# Mutating an antibody Fv against L-rhamnose mutarotase

The target is L-rhamnose mutarotase from Lentisphaerota, an enzyme that interconverts the alpha and beta forms of the sugar L-rhamnose.

Target sequence: MIRKAFYMEIQPGRIAEYTRVHNPIPEELAAIIKRHGVHNYSIFHHPGTNAMFGYMEIESEEEFAKIGSYECCHKWWKQMTENLVCAAPGADKAKEEEMNEVFHLD

The binder is an antibody Fv, made of a heavy-chain and a light-chain variable domain. Residues are numbered sequentially along each chain, not by an antibody numbering scheme.

Starting design: VH: EVQLVQSGAEVKKPGESLKISCQAFGYTFTSGLIEWIRQMPGQGLEWIGLIASSYGTANYNENFKGQATLSADKSSSTAYLQWSSLKASDTAMYFCAREVYSKYGATVLDYWGQGTMVTVSS VL: DVVMTQTPLSLPVTPGEPASISCTSGQSSLHSDANTYLHWYLQKPGQSPKLLIYKVSNRASGVPDRFSGSGSGTDFTLKISRVEAEDVGVYFCSQSLGTPTTFGQGTKLEIK

Here is the predicted structure of the unmutated complex.
């Protein structure tokens, strides 16, 4: 299993709506994510800064990359630009920054 | 009651094309995936691919890329399997089956269509 | 692709006797949710496959308790405590974590 983490920022005042639409996420989206080998997917909010931290584990990079082929995933990511900080106006997906693992204990 | 109803049996000649329908009842069609499986006479089960019902994005078994095309029409809650340039070795029973997350977590095919027999002979 | 191997491929059974079918997967389908995504389907004569056991040991709705699944890692077993005439058909194990979904060759259960 490969561990992945990423950083995002929530727009001021948007965490309640973000939380609502993720609990639960659409059934089809959940099926796709799970079908392509994603495990332990959590997104954490730091209230003091509005930082957002995503964590997941994947079976393989090849299988994970297939998630990016689904139009419903792209529609979901576009919808999330209403809540998350983007790199530019009119972006199709929120700004995400990959994070490096610095420690792991089994 | 969840049900998948497939189109009727077909007799084809080599080189012809095929289009099978799979209409879903009793659940929200766009909430899950439809998987397609075939079974040649006296043989086991072979996965063709899957389709996400909402926008019709498909993933295929590498062995069938270029031959099989999956599509979905959410307004009629119907998934389709198309097969180009049939060969005698494509003679099989073709099944659709659904996968939904909320009932089983993932990857479980809990309801199957009745099957569509396709016979390809010269 | 994950290869699924079933034994035996043919299983004649006297009614009332137990039956056991083995399935070996080429790699584990254990998920971090602590479930193994290995399933059993039954195809009765002239019918489509139907879900029998999901995630190793969970019986699908309407499946009699004489059916049980067990196993871990890559080795799994389906057991029928007392075979009845209605149990005839072909039993398939399947794994479906990742693509493609793969199936065992099938075990044909018959009454002798």
């Amino acid at each position: 299993m490969i561990r992945k983490a990423f950083y995002m920022e929530i727009q001021p005042g948007r965490i309640a709506e973000y939380t609502r639409v993720h609990n639960p996420i659409p059934e089809e989206l959940a099926a796709i994510i799970k079908r392509h080998g994603v495990h332990n997917y959590s997104i954490f909010h730091h209230p003091g800064t509005n930082a957002m931290f995503g964590y997941m584990e994947i079976e393989s990079e090849e299988e994970f990359a297939k998630i990016g082929s689904y139009e419903c995933c792209h529609k979901w990511w576009k919808q999330m630009t209403e809540n998350l900080v983007c790199a530019a106006p009119g972006a199709d997906k929120a700004k995400e920054e990959e994070m490096n693992e610095v420690f792991h204990l089994d | 009651e969840v049900q998948l109803v497939q189109s009727g049996a077909e007799v084809k000649k080599p080189g012809e094309s095929l289009k099978i329908s799979c209409q879903a009842f009793g659940y929200t069609f766009t909430s899950g995936l439809i998987e397609w499986i075939r079974q040649m006479p006296g043989q086991g089960l072979e996965w063709i691919g899957l389709i996400a019902s909402s926008y019709g994005t498909a993933n295929y078994n590498e062995n069938f890329k270029g031959q099989a095309t999956l599509s979905a029409d959410k307004s009629s809650s119907t998934a389709y399997l198309q097969w180009s340039s049939l060969k005698a070795s494509d003679t099989a029973m073709y099944f659709c089956a659904r996968e939904v997350y909320s009932k089983y977590g993932a990857t479980v095919l809990d309801y199957w269509g009745q099957g569509t027999m396709v016979t390809v002979s010269s | 692709d994950v290869v699924m191997t079933q034994t035996p491929l043919s299983l004649p059974v006297t009614p009332g006797e137990p039956a056991s079918i083995s399935c070996t997967s080429g790699q584990s389908s254990l998920h971090s949710d602590a479930n193994t995504y290995l399933h059993w389907y039954l195809q009765k004569p002239g019918q489509s496959p139907k879900l029998l056991i999901y995630k190793v040991s969970n019986r699908a709705s309407g499946v009699p308790d004489r059916f049980s699944g067990s196993g871990s890692g890559t080795d799994f077993t389906l057991k029928i405590s007392r075979v009845e005439a209605e149990d005839v058909g072909v039993y398939f194990c399947s794994q479906s974590l990742g693509t493609p979904t793969t199936f065992g060759q099938g075990t044909k259960l018959e009454i002798k």

The site on the target is largely helical and rich in charge. One helix presents the acidic E27 and E28, the nonpolar A30, A31 and I32, and then the basic K34 and R35. Around it lie the loop residues H39 and E59, and a stretch from E63 to K75 that includes Y70.

All structures and binding effects described here are computed, and none is measured in a laboratory. Each design is made from the running best and compared with it, beginning with the starting design.

## Light-chain CDR-L3 beside target R35 and E63

The first design carries light-chain G98R. The glycine uses its backbone to hydrogen-bond with target R35, including a direct backbone-to-backbone link.

The mutation is predicted to weaken binding greatly. The model finds no reliable placement for the antibody, so the arginine's contacts are unknown. Backbone hydrogen bonds need a close approach, and there may be no room here for a large side chain.

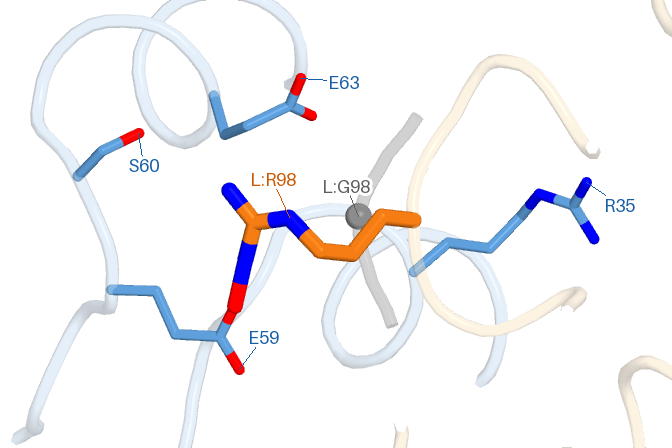
Light-chain G98R is shown with target R35, E59, S60 and E63, with the old side chain in gray, the new one in orange and target residues in blue. In every panel, a dashed line is a polar contact in that particular model; a bond that most other predictions lack is treated as absent in the text.

One position along comes light-chain T99Q. The threonine hydrogen-bonds to target E63 and K66, and its backbone also bonds to E63.

Predicted binding diminishes sharply, and the arrangement of the complex becomes uncertain. Glutamine can also form hydrogen bonds, but it is longer and more flexible. Its polar end probably overshoots partners that the short threonine reaches easily.

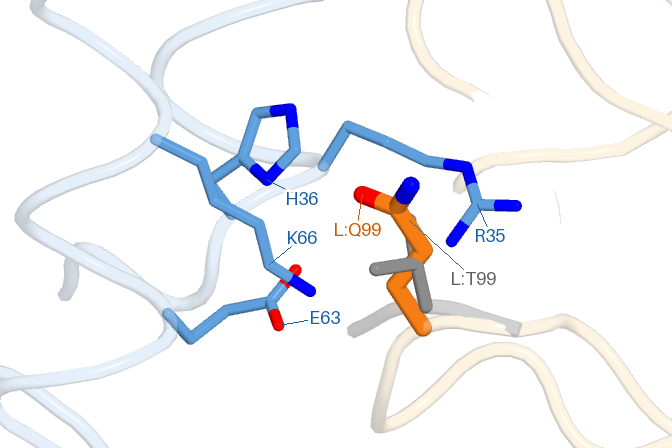
Light-chain T99Q is shown near target R35, H36, E63 and K66, with the two designs superimposed.

## CDR-H2 and CDR-L3 along the target helices

Heavy-chain Y55W exchanges one aromatic residue for another in CDR-H2. The tyrosine rests against target E71, C72 and K75.

This design is predicted to weaken binding severely. No dependable model of the complex emerges, so the reason has to be inferred: the larger double ring of tryptophan may not fit a surface that accommodates tyrosine.

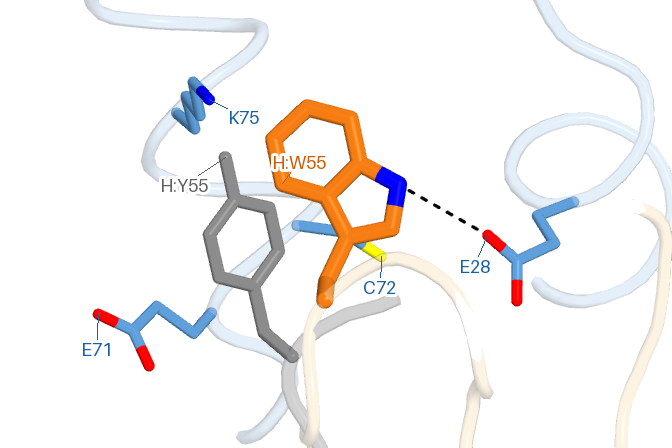
Heavy-chain Y55W is shown with target E28, E71, C72 and K75.

Light-chain G98W returns to the CDR-L3 glycine whose backbone hydrogen-bonds with target R35.

A large loss of binding is predicted, again without a trustworthy bound structure. Arginine and tryptophan differ widely in chemistry yet fare alike here, which points to bulk more than charge. The loop may also need a backbone shape that glycine adopts most easily.

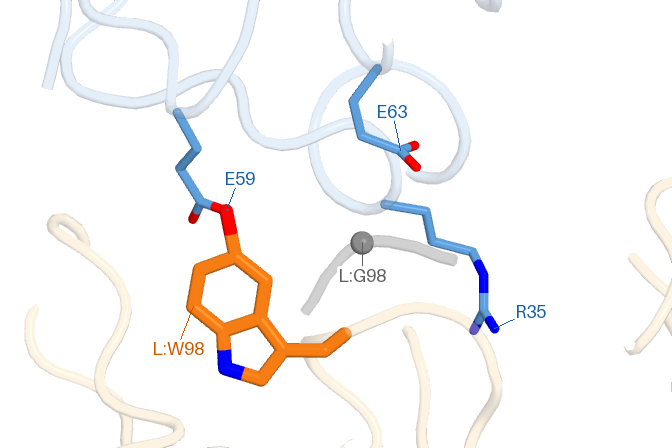
Light-chain G98W is shown with target R35, E59 and E63.

Heavy-chain S53T adds a methyl group to a CDR-H2 serine whose backbone hydrogen-bonds to target E28.

The mutation is predicted to strengthen binding, and this design becomes the running best. The threonine keeps the same backbone bond and adds no new partner, so the contacts do not explain the gain. One possibility is that its branched side chain steadies the loop in a shape suited to target E28.

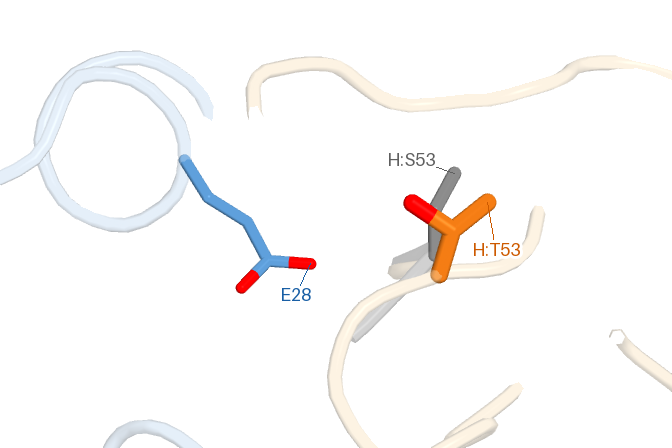
Heavy-chain S53T is shown with target E28.

With heavy-chain S53T carried forward, heavy-chain A52G removes the methyl group next door. The alanine sits against target E28 and Y70.

Binding is predicted to weaken a great deal. The glycine only grazes target E28 and no longer meets Y70, while heavy-chain S31 loses its backbone bond to E28. The methyl group probably fills a small space, and glycine may both leave that space empty and loosen the loop.

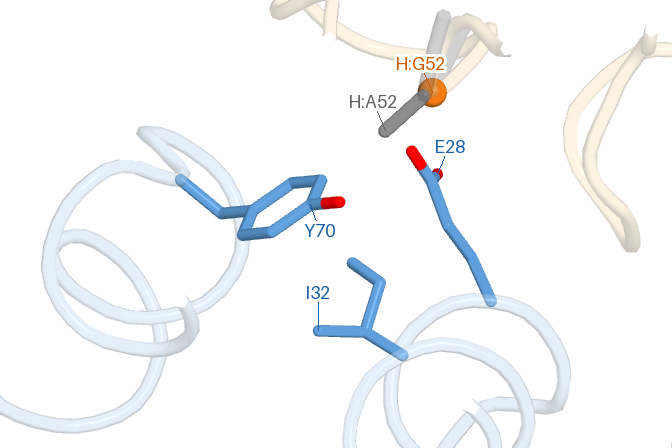
Heavy-chain A52G is shown with target E28, I32 and Y70.

## CDR-L1 and CDR-H3 around target K34

Light-chain S32R/D33N changes adjacent residues in CDR-L1. In the running best, the serine hydrogen-bonds to target E57, and the aspartate forms a salt bridge with target K34.

Together the mutations are predicted to boost binding, and both join the running best. Light-chain R32 only brushes target M1. Light-chain N33 gives up the salt bridge, lies against target H39, and hydrogen-bonds to H39 and E59. Light-chain Y37 now meets target K34 and bonds to its backbone, while light-chain T99 loses a hydrogen bond to target E63.

The pair makes the loop more positive, which may suit the nearby target E57 and E59. Because the mutations arrive together, neither can be credited alone.

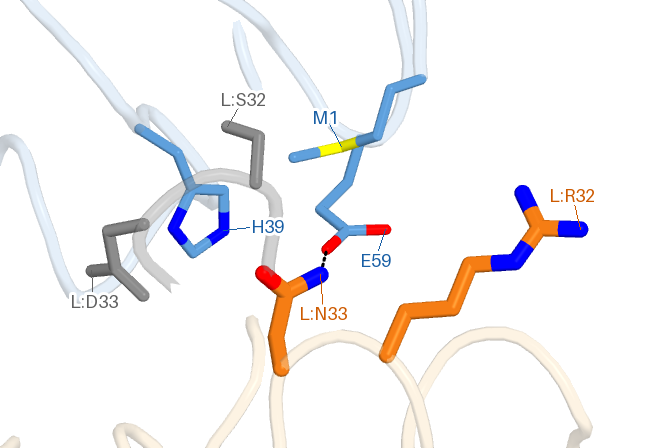
Light-chain S32R/D33N is shown near target M1, H39 and E59, with the two designs superimposed.

Heavy-chain Y101N puts a small amide in place of a ring in CDR-H3. The tyrosine lies across target A30, A31 and K34, and its backbone hydrogen-bonds to target E27.

The mutation is predicted to diminish binding. The asparagine touches target K34 and hydrogen-bonds to it, but loses A30, A31 and E27. Other contacts shift as well: heavy-chain A106 gains target K34, for example, while heavy-chain L33 and L50 lose target I32 and R35, respectively. An exposed hydrogen bond competes with water, and probably cannot repay the loss of a ring covering nonpolar surface.

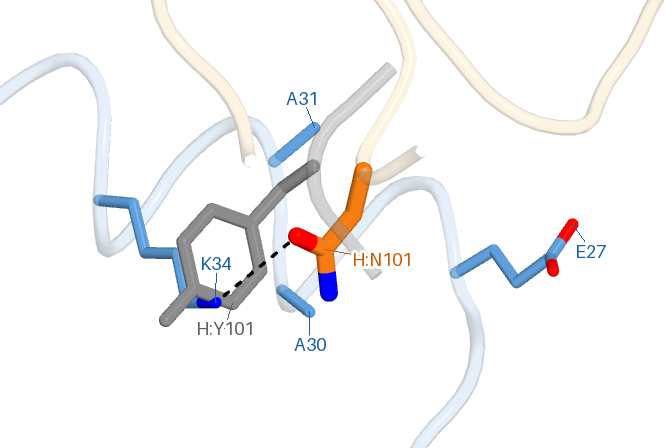
Heavy-chain Y101N is shown with target E27, A30, A31 and K34.

## Contacts with target Y70, E59 and H39

The next design spans both chains, with heavy-chain A52M/light-chain L97Q. In the running best, the alanine touches target Y70 and the leucine leans on target E59.

The combination is predicted to weaken binding greatly, leaving no reliable picture of the new contacts. Methionine may crowd the space beside target Y70, or glutamine may disturb CDR-L3 next to its backbone bonds with target R35. This design cannot separate the two effects.

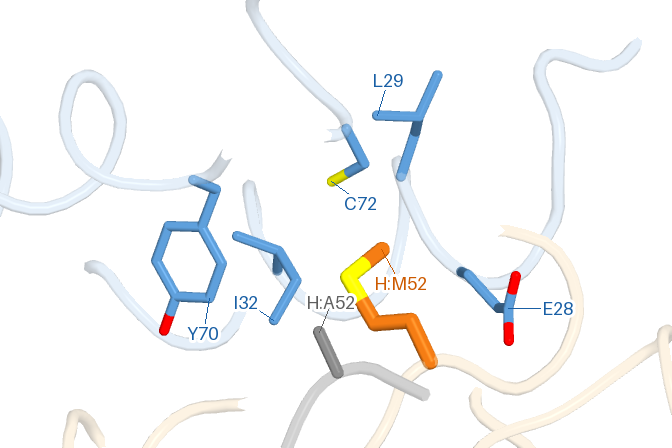
Heavy-chain A52M is shown with target E28, L29, I32, Y70 and C72.

Light-chain Y37Q replaces a CDR-L1 tyrosine that lies against target K34 and H39 and hydrogen-bonds to the K34 backbone.

Predicted binding is essentially unchanged, and the running best keeps its tyrosine. The glutamine has no lasting contact with the target, but light-chain H31 now touches target M1, and light-chain T99 regains its hydrogen bond to target E63. These gains may offset the loss, or the tyrosine may contribute less than its contacts suggest.

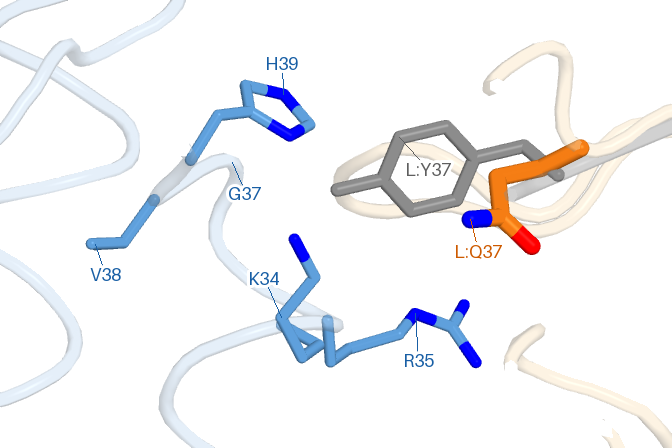
Light-chain Y37Q is shown with target K34, R35, G37, V38 and H39.

Light-chain S29A removes a hydroxyl group from CDR-L1. The serine makes only glancing contact with target E59.

The mutation is predicted to diminish binding sharply. The alanine has no stable target contact, light-chain N33 loses its hydrogen bonds to target H39 and E59, and heavy-chain L33 parts from target I32. The serine may therefore help shape the loop that presents other residues. A position with little direct contact can still support the interface.

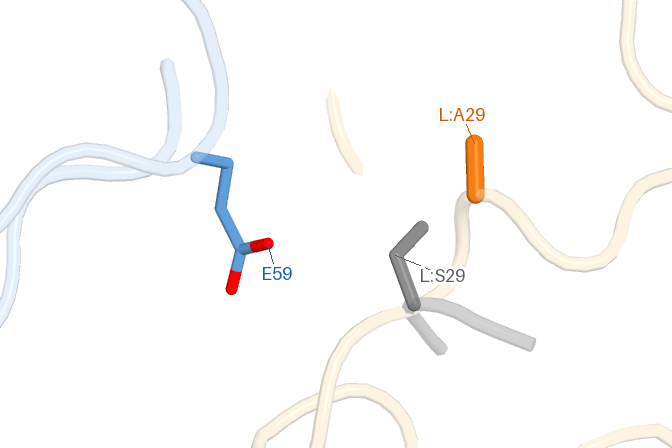
Light-chain S29A is shown with target E59.

Light-chain S29V puts a branched, nonpolar side chain in place of that same serine at the edge of target E59.

Here too, predicted binding weakens greatly, and this time the antibody cannot be placed with confidence. Alanine is smaller than serine and valine is larger, but both lack the hydroxyl. That shared loss is the simplest explanation, with valine perhaps adding crowding.

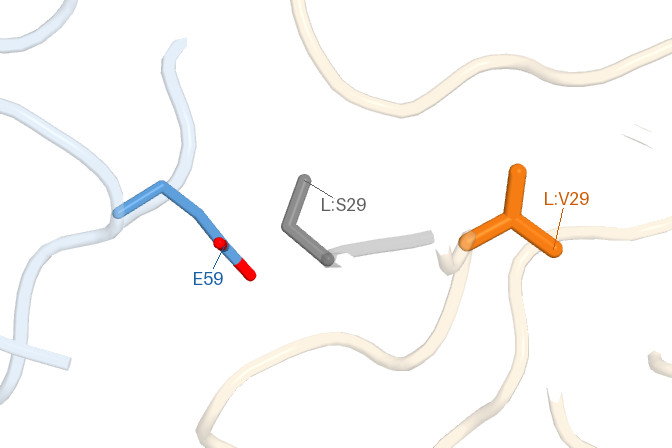
Light-chain S29V is shown near target E59, with the two designs superimposed.

## The heavy-chain loops from target E27 to R35

Heavy-chain S54N/T107Q exchanges two hydroxyl side chains for longer amides. The CDR-H2 serine hydrogen-bonds to target E28 through both backbone and side chain. The CDR-H3 threonine only skims target K34 and R35.

The pair is predicted to weaken binding by a wide margin. Yet heavy-chain N54 keeps the bonds to target E28 and presses against it, while heavy-chain Q107 meets target K34 and R35 and bonds to the R35 backbone. Amid gains elsewhere, light-chain N33 loses target H39, and heavy-chain L33 trades target I32 for R35.

The local contacts do not account for so large a loss. The longer side chains may shift the antibody's seating, but either mutation could be responsible.

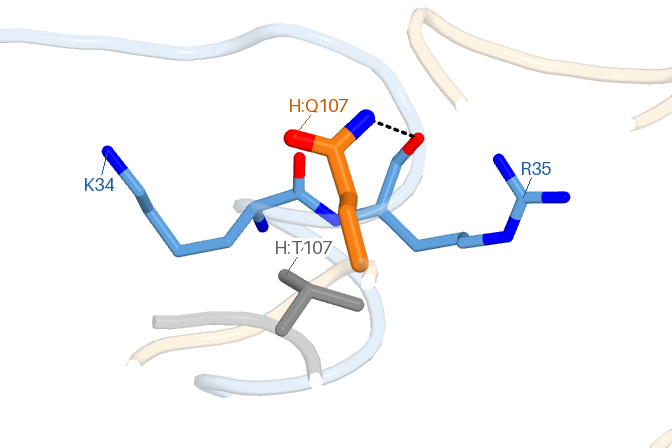
Heavy-chain T107Q is shown with target K34 and R35.

Heavy-chain S102R changes a CDR-H3 serine that hydrogen-bonds to target E27 through its backbone and side chain.

This mutation is predicted to strengthen binding and is carried into the running best. The arginine keeps the backbone bond, lies along target E27, forms a salt bridge with it, and hydrogen-bonds to the backbone of target I25. Heavy-chain T107, light-chain L30 and light-chain T99 gain contacts with target K34, E59 and E63, respectively, although light-chain N33 loses target H39. The likely advantage is that arginine complements an acidic residue while preserving the existing backbone contact.

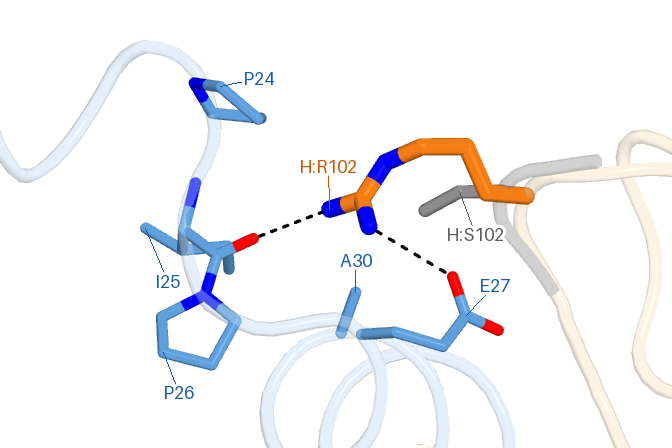
Heavy-chain S102R is shown with target P24, I25, P26, E27 and A30.

Heavy-chain A52R places an arginine in CDR-H2, where the alanine now touches target E28 and Y70.

Binding is predicted to diminish greatly, and no convincing bound arrangement is found. Although target E28 offers an opposite charge, there is probably too little room for arginine. Taken with glycine and, less cleanly, methionine, this suggests a space that closely fits alanine.

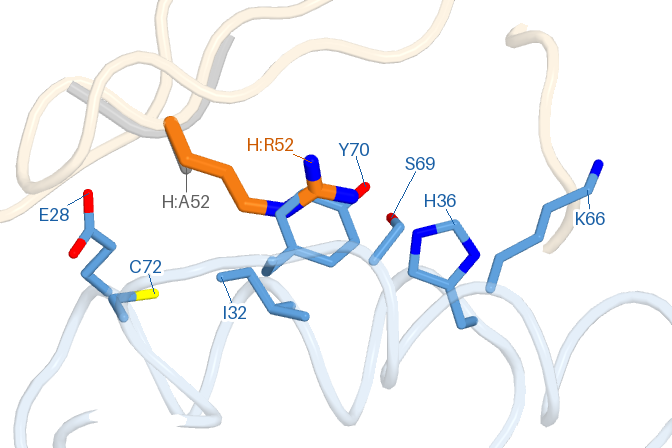
Heavy-chain A52R is shown near target E28, I32, H36, K66 and Y70, with the two designs superimposed.

## The interface as a whole

The best design overall combines heavy-chain S53T/S102R with light-chain S32R/D33N. It is predicted to bind much more strongly than the starting design, and its interface is modelled with confidence.

Final design: VH: EVQLVQSGAEVKKPGESLKISCQAFGYTFTSGLIEWIRQMPGQGLEWIGLIATSYGTANYNENFKGQATLSADKSSSTAYLQWSSLKASDTAMYFCAREVYRKYGATVLDYWGQGTMVTVSS VL: DVVMTQTPLSLPVTPGEPASISCTSGQSSLHRNANTYLHWYLQKPGQSPKLLIYKVSNRASGVPDRFSGSGSGTDFTLKISRVEAEDVGVYFCSQSLGTPTTFGQGTKLEIK

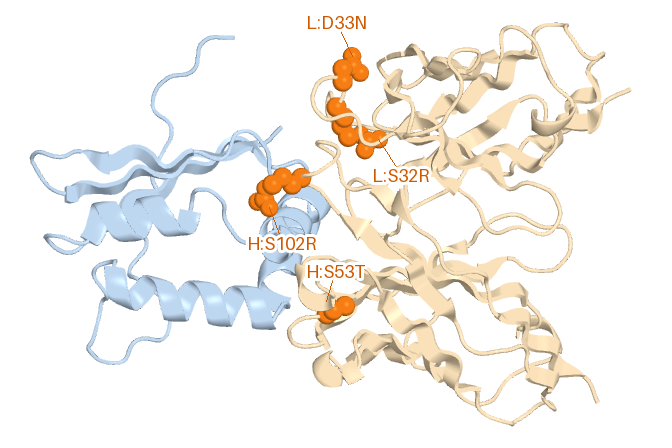
The final complex is shown with the target in pale blue, the binder in pale orange, and side chains that differ from the start as orange spheres.

The predictions favor a binder that surrounds target R35, with salt bridges from heavy-chain E35 and E99 and hydrogen bonds from light-chain S96, G98 and T101. They prefer glycine at light-chain 98, and the short, polar threonine at light-chain 99 facing target E63 and K66.

At the acidic end of the helix, they favor holding target E28 through the backbones of heavy-chain S31, T53 and S54, and meeting target E27 with a long, positive side chain at heavy-chain 102. For packing, they prefer alanine at heavy-chain 52 and tyrosine at heavy-chain 55 and 101. In CDR-L1, they favor serine at light-chain 29 and the light-chain R32/N33 pair, although none of these makes a steady target contact in the final model. Light-chain 37 tolerates glutamine.

The changes to avoid, by these predictions, are added bulk at light-chain 98 and 99 or heavy-chain 52 and 55, and the paired longer amides at heavy-chain 54 and 107. The same goes for removing the methyl group of heavy-chain A52, the ring of heavy-chain Y101 or the hydroxyl of light-chain S29.